# Editing a nanobody against a cupin type-2 domain-containing protein

A loop glycine, with only its backbone to offer a partner, sits just ahead of two aspartates on the target, a cupin type-2 domain-containing protein (possibly a single domain of it). A nanobody directed at this site was edited stepwise, and each mutant was compared with the template, the best design up to that point. All structures and binding outcomes here were computed, and none came from an experiment.

Target sequence: MPSYSYQTRTDFGNSPFTVNISDAAKQNQYYRTALWTGEHLQVTLMSINVGDDIGLEIHPDTDQFLRIEQGQGLVQMGSNPNHLHFESGVSADSAIMVPANTWHNVINTGLVPLKLYSIYAPPHHPFGTVQPTKADAMET

Starting nanobody: QVQLQESGGGLVQAGGSLRLSCAVSGISASTAINYWYRQAPGKQRELVAIILSDGSTNYADSAKGRFTISRDNTKNTVYLQMDNLKPEDTAVYYCNALKLGKRYWGQGTQVTVSS

Structure prediction before any mutation:
Amino acid sequence: MPSYSYQTRTDFGNSPFTVNISDAAKQNQYYRTALWTGEHLQVTLMSINVGDDIGLEIHPDTDQFLRIEQGQGLVQMGSNPNHLHFESGVSADSAIMVPANTWHNVINTGLVPLKLYSIYAPPHHPFGTVQPTKADAMET
Amino acid sequence: QVQLQESGGGLVQAGGSLRLSCAVSGISASTAINYWYRQAPGKQRELVAIILSDGSTNYADSAKGRFTISRDNTKNTVYLQMDNLKPEDTAVYYCNALKLGKRYWGQGTQVTVSS
């Protein structure tokens, strides 16, 4: 019974796992794919289309780390959704640290897809989350 | 309420020039990220140019060297100067502003380049 079971697993948590995460992030075509969901942290891959952004978000109980693997972006953060006082340009190898309970957005300001991975501590998305488009993520 | 209104479209011969304007009201264009997109019949909308709040710009390959995005903060208006126009530049052109996670779209202005 071969074909239909063969390619559905994309989340390899909570088992020992290694990956070239830069290659994984660059090859990911989906808006968000959970790569490894454990008890205490979660790794996701993201691709943000040209002209698009993650969207303004807040995670009350979760710190978030993001690392840009490809492209150019702008990160905005703040304690008030109507005034994001922190703003910084980011590119390949940039790291972004988002404290819990902080409004933030990551905006693609370049001409190629913005490829990144994110680590949530503790986990934020369901195990095995796959969101092929931003619209799929916004309809949850 | 926030409103973006494009103007300056029209018919132009290949090799000609046109300047599009995007009048912004309800927000300051200088504190937003401003985009120009275009959509040709039967095609997906595509990015043409970006101007950031700090004034830095990026251009799609199809626009580099021919188009210039700019902003006049005193008029709260974003421009797209289009030079050396080609028939393949024929499209509806839309301006867009992103501010504090919200996107605002204009209604579009038609640009038609005849050969």
């Amino acid at each position: 019974m071969p074909s239909y079971s063969y390619q559905t697993r994309t989340d390899f948590g909570n088992s020992p796992f290694t990956v070239n995460i830069s290659d994984a992030a660059k090859q990911n075509q989906y808006y968000r794919t959970a790569l490894w969901t454990g008890e205490h942290l979660q790794v996701t891959l993201m691709s943000i289309n040209v002209g698009d952004d993650i969207g303004l978000e807040i995670h009350p109980d979760t710190d978030q780390f993001l690392r840009i693997e490809q492209g150019q972006g702008l990160v905005q953060m703040g304690s008030n959704p109507n005034h994001l006082h922190f703003e910084s340009g980011v590119s390949a190898d940039s790291a972004i640290m988002v404290p819990a309970n902080t409004w933030h957005n990551v905006i693609n300001t370049g001409l190629v897809p913005l490829k990144l991975y994110s680590i949530y501590a503790p986990p934020h998305h369901p195990f095995g989350t796959v969101q092929p488009t931003k619209a799929d993520a916004m309809e949850t | 309420q926030v409103q973006l209104q494009e103007s300056g479209g029209g018919l132009v011969q290949a090799g000609g020039s046109l300047r599009l304007s995007c009048a912004v009201s309800g927000i300051s264009a200088s504190t937003a990220i401003n985009y120009w997109y275009r959509q040709a019949p039967g095609k997906q909308r595509e990015l043409v140019a970006i101007i950031l709040s700090d004034g830095s710009t990026n251009y799609a390959d199809s626009a580099k060297g021919r188009f210039t995005i700019s902003r006049d903060n005193t008029k709260n208006t974003v421009y797209l100067q289009m030079d050396n126009l080609k028939p393949e530049d024929t499209a509806v052109y839309y301006c867009n502003a992103l501010k504090l996670g919200k996107r605002y779209w204009g209604q579009g202005t038609q640009v038609t380049v005849s050969s």

Residues are numbered sequentially along each chain, without an antibody numbering scheme. In the starting model, the nanobody's framework reached the glycine loop, with Tyr37 hydrogen-bonded to the backbone of target Gly51 and Leu47 resting against target Val50.

## N58I

The N58I mutant, edited in CDR2, was predicted to bind far more weakly than the template. Binder Asn58 had hydrogen-bonded to the backbone of target Thr109, and with isoleucine there the nanobody could not be placed reliably. Isoleucine's side chain cannot form that bond, so the loop probably lost a polar anchor.

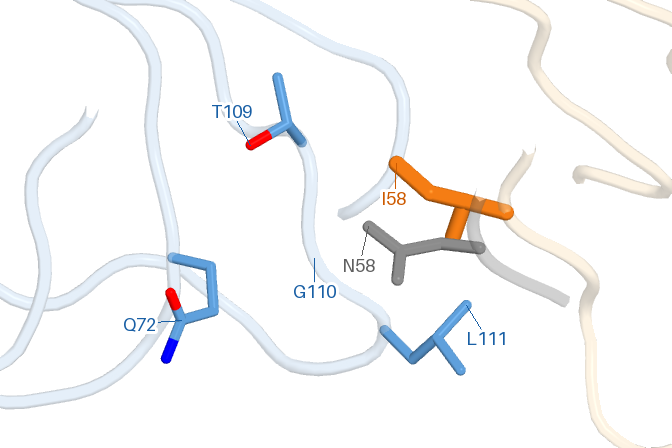
N58I near target Thr109, Gly110 and Leu111, with the old side chain in gray, the new one in orange and target residues in blue. Dashes in these pictures mark polar contacts in a single prediction; the text counts only contacts that most of the models share.

## I33V and L52F

According to the prediction, I33V in CDR1 together with L52F in CDR2 bound much worse than the template. Binder Ile33 had lain against target Ile107, and binder Leu52 against target Thr109. The mutant had no dependable binding geometry. Valine may have left a gap or phenylalanine may have crowded the surface, but their effects could not be separated.

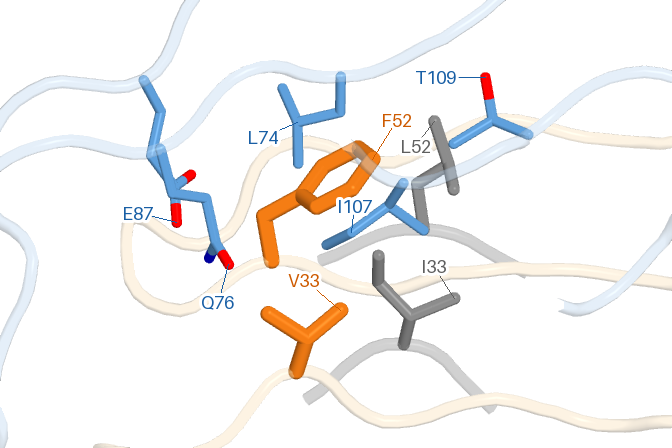
I33V and L52F with target Leu74, Ile107 and Thr109.

## L100N

The predicted change in binding for L100N, in CDR3, was an increase. Binder Leu100 had leaned on target Asn82 and Leu84. Asparagine gave up Leu84, stayed against Asn82 and added a hydrogen bond to its backbone. A polar amide apparently suited this loop better than a hydrocarbon of similar size. The mutant became the template.

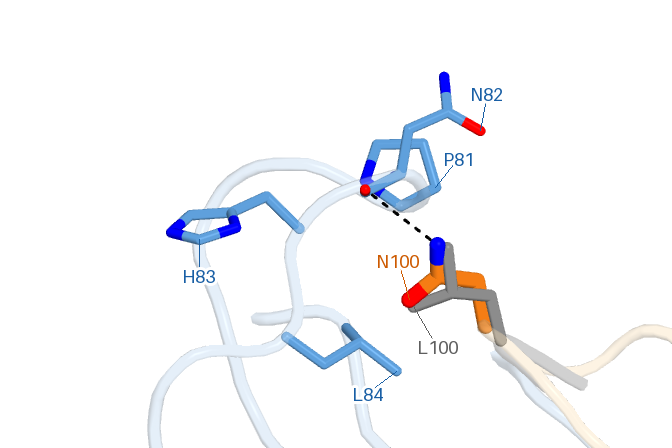
L100N beside target Asn82, His83 and Leu84.

## Y35E and Y59G

Combining Y35E in CDR1 with Y59G in CDR2 sharply reduced predicted binding. Binder Tyr35 had covered target Gly51, while binder Tyr59 only grazed target Leu111. No convincing complex emerged. Glutamate would bring negative charge near target Asp52 and Asp53, a plausible penalty, though this mutant could not assign the loss to either edit.

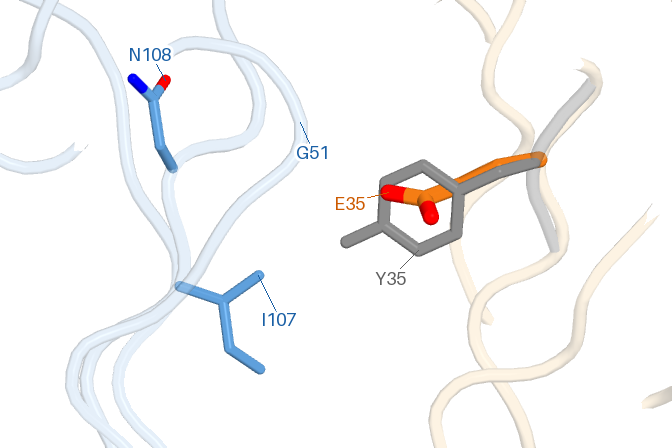
Y35E, laid onto the earlier design's pose, with target Gly51, Ile107 and Asn108.

## Y35M and S53G

With Y35M in CDR1 and S53G in CDR2, the nanobody was expected to bind more tightly than the template. Binder Met35 only brushed target Gly51, where tyrosine had sat firmly. Binder Gly53 had no lasting contact, whereas serine had just reached target Glu87. Meanwhile, binder Ile33 gained contact with target Leu74. A slimmer side chain or a more flexible backbone may have let the hydrophobic surfaces settle together. Neither edit could be credited alone, and both were carried forward.

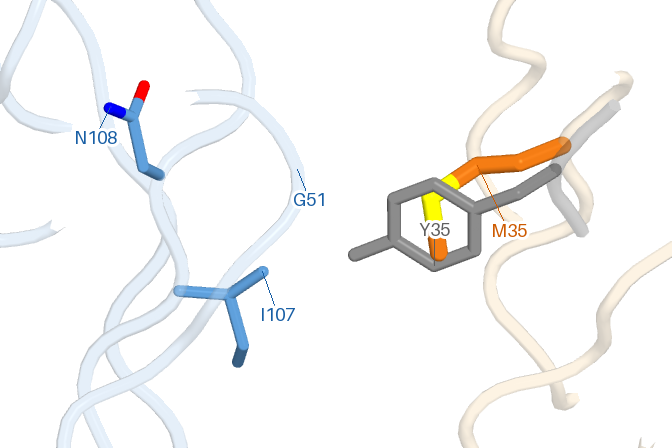
Y35M with target Gly51, Ile107 and Asn108.

## N100L

The prediction had N100L, which restored the original CDR3 leucine, binding worse than the template. Leucine again touched target Asn82 and Leu84, but the hydrogen bond to the Asn82 backbone was gone. This mirrored the earlier result and suggested that the bond was worth more than the extra hydrophobic contact.

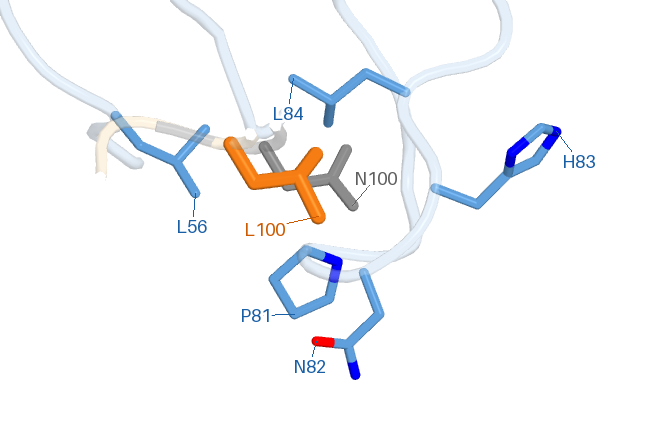
N100L beside target Asn82, His83 and Leu84.

## G101V

For G101V, in CDR3, the computed change in binding was a large decrease. Binder Gly101 had lightly touched target Leu56 and Asn105, and the valine mutant found no reliable position on the target. A branched side chain may not have fitted, or the loop may have needed backbone angles that glycine adopts more easily.

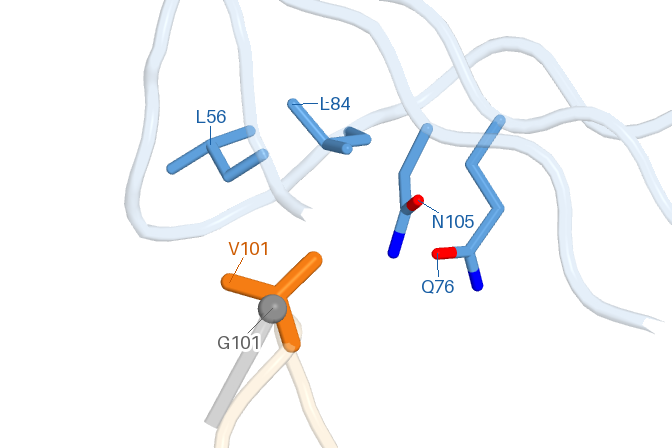
G101V among target Leu56, Gln76, Leu84 and Asn105.

## L52G and R103H

Together, L52G in CDR2 and R103H in CDR3 greatly reduced modelled binding. Binder Leu52 had contacted target Thr109, and binder Arg103 had formed a hydrogen bond to the target Gly51 backbone and a salt bridge with target Asp53. The mutant's placement was uncertain. Glycine removes the packing surface, and histidine is shorter than arginine and mostly uncharged, so either edit could have been responsible.

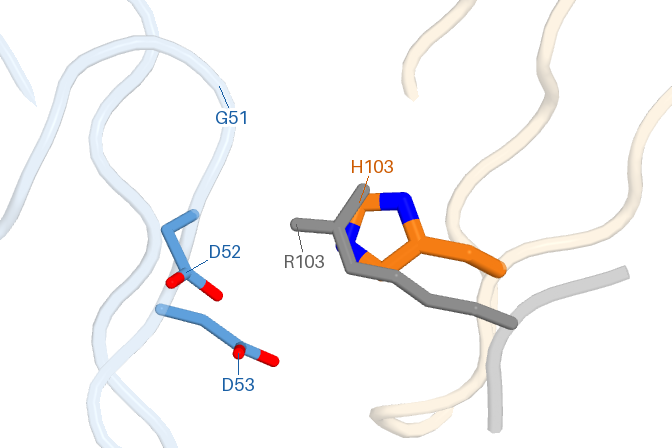
R103H with target Gly51, Asp52 and Asp53.

## N58Q and N100G

The mutant carrying N58Q in CDR2 and N100G in CDR3 was predicted to bind far more weakly than the template. Binder Asn58 and Asn100 had bonded to the target backbone at Thr109 and Asn82, respectively, and without them no trustworthy complex was obtained. Glutamine's longer reach may have misplaced its amide, and glycine has no side chain to bond with. The share of each edit remained unknown.

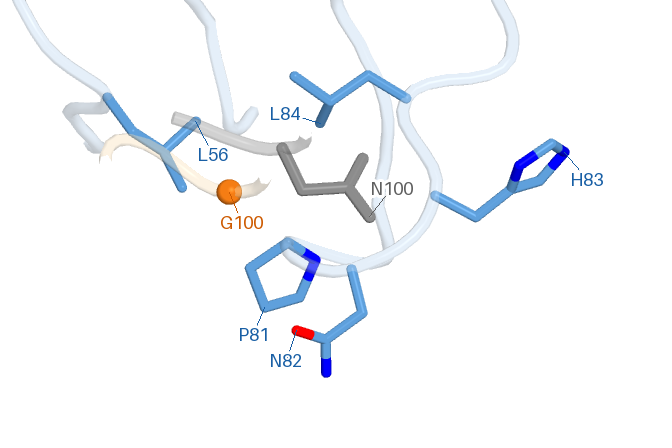
N100G near target Asn82, His83 and Leu84.

## L98K

By the prediction, L98K in CDR3 bound much worse than the template. Binder Leu98 had nestled against target Asp53 and Ile107, and with lysine the binding geometry was unresolved. Although a nearby aspartate might seem to invite a positive charge, lysine probably fitted poorly against the hydrophobic Ile107, and binder Arg103 already paired with Asp53.

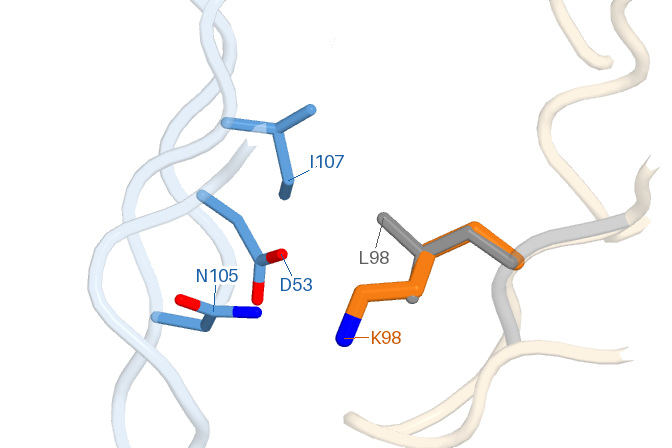
L98K, laid onto the earlier design's pose, with target Asp53, Asn105 and Ile107.

## Y59S

The expected change in binding for Y59S, in CDR2, was an increase. Tyrosine and serine alike made only glancing contact with target Leu111, so the contacts did not explain the gain. Removing a bulky ring may have helped indirectly. The mutant became the template.

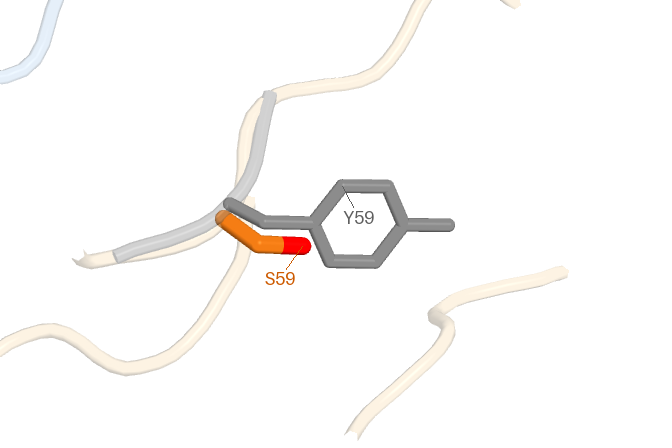
Y59S, with no target residue close enough to be drawn.

## S59F

At the same CDR2 position, S59F reduced predicted binding. Phenylalanine, like serine, only skimmed target Leu111. The contacts again offered no reason, but both aromatic residues had now fared worse than serine, which pointed to bulk as the drawback.

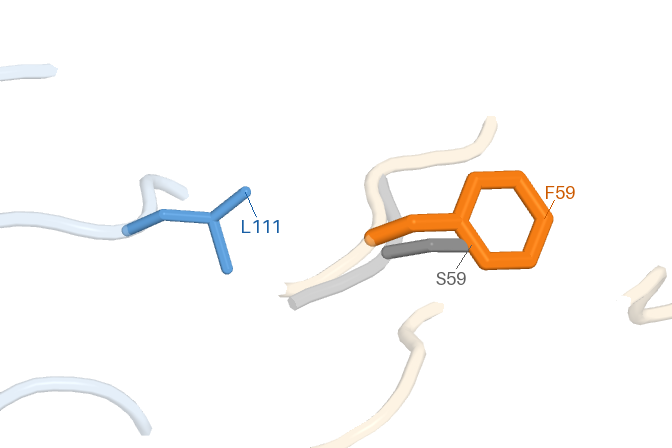
S59F with target Leu111.

## L98F

Against the template, the CDR3 mutant L98F was computed to bind far more weakly. Phenylalanine kept leucine's contacts with target Asp53 and Ile107, so no missing partner accounted for the drop. Taken with L98K, this suggested a spot that needed leucine's compact shape as well as its hydrophobicity.

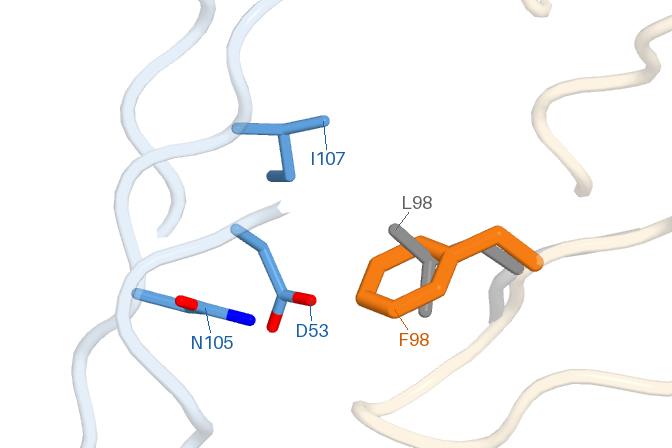
L98F with target Asp53, Asn105 and Ile107.

## L52I

According to the prediction, L52I in CDR2 bound about as well as the template. Isoleucine met target Thr109 as leucine had, and binder Met35 settled more firmly on target Gly51 without a clear benefit. Either aliphatic isomer seemed adequate here. The template kept Leu52.

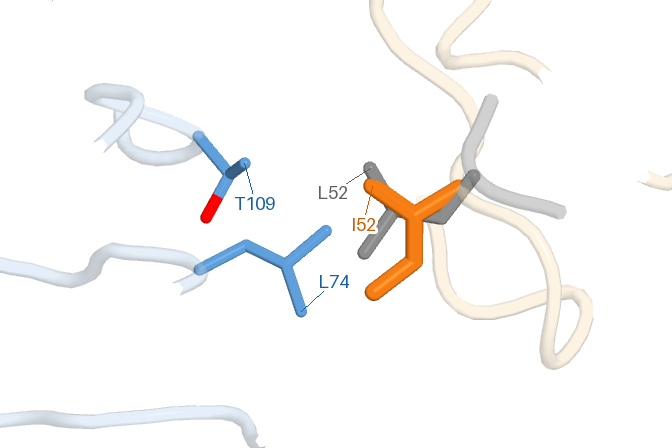
L52I with target Leu74 and Thr109.

## I50T

The modelled change in binding for I50T, in CDR2, was a decrease. Binder Ile50 had pressed against target Thr109, whereas threonine held no consistent contact. Binder Asn58 also lost the contact with target Leu111 that it had in the template. The smaller, more polar side chain probably left this part of the interface underfilled.

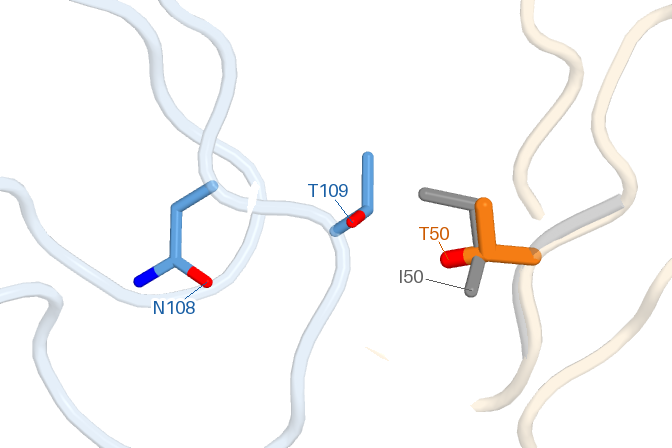
I50T with target Asn108 and Thr109.

## S59G

In CDR2, S59G left predicted binding essentially unchanged. Glycine stayed at the fringe of target Leu111, as serine had, suggesting that small size mattered more than the hydroxyl. This also made Y35E the likelier cause of the earlier Y35E and Y59G loss, although the template had changed since then. Ser59 was retained.

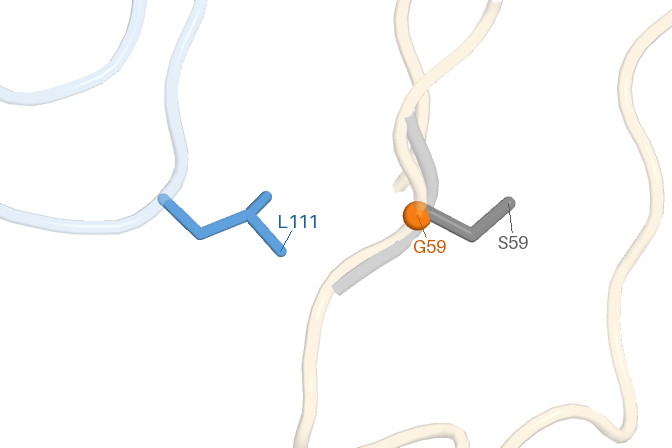
S59G with target Leu111.

## I50R

The CDR2 mutant I50R was expected to bind more weakly than the template. Arginine kept isoleucine's contact with target Thr109 and added hydrogen bonds to the backbone of target Thr109 and Gly110, but binder Ile33 lost its contact with target Leu74. The new bonds apparently did not repay the cost of fitting a long, charged side chain here. Like threonine, arginine loosened packing elsewhere.

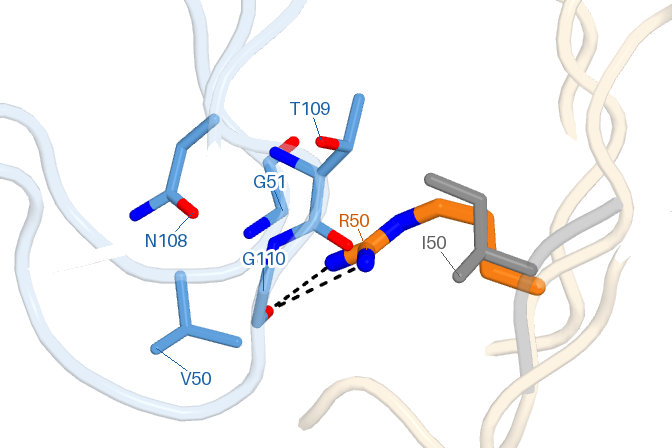
I50R with target Gly51, Thr109 and Gly110.

## The resulting design

The best design was the template established by Y59S, which carried Y35M, S53G, Y59S and L100N. It was predicted to bind far better than the starting nanobody, and its interface was modelled with confidence.

Final nanobody: QVQLQESGGGLVQAGGSLRLSCAVSGISASTAINMWYRQAPGKQRELVAIILGDGSTNSADSAKGRFTISRDNTKNTVYLQMDNLKPEDTAVYYCNALKNGKRYWGQGTQVTVSS

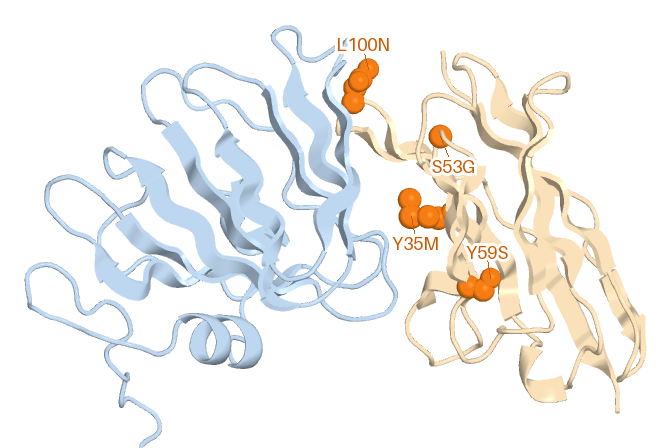
The whole final complex, with the target in pale blue, the binder in pale orange and the side chains that differ from the start as orange spheres.

## What the predictions favor at this site

The predictions favor aliphatic side chains of moderate size over the target's strands and the adjoining loop. Binder Ile33 covered target Leu74 and Ile107, binder Leu98 met target Asp53 and Ile107, and binder Ile50 and Leu52 shared target Thr109, with isoleucine equally acceptable at position 52.

Around that patch, they favor polar side chains that reach the target's loop backbones: binder Asn58 to target Thr109, and binder Asn100 to target Asn82. At the glycine loop, binder Tyr37 and Arg103 bonded to target Gly51, and binder Leu47 lay against target Val50. Arg103 also formed salt bridges with target Asp52 and Asp53, despite a like charge nearby on target Lys134. Tyr37 and Leu47 were never varied, and Ile33 and Arg103 only alongside other edits, so their case rests mainly on the modelled contacts.

Elsewhere in the binder, the predictions favor serine or glycine at 59, glycine at 101, and Met35 together with Gly53. They argue against isoleucine at 58, leucine at 100, lysine or phenylalanine at 98, threonine or arginine at 50, aromatic rings at 59, valine at 101 and, less certainly, glutamate at 35. Added hydrogen bonds were no guarantee of tighter predicted binding when the surrounding hydrophobic fit suffered.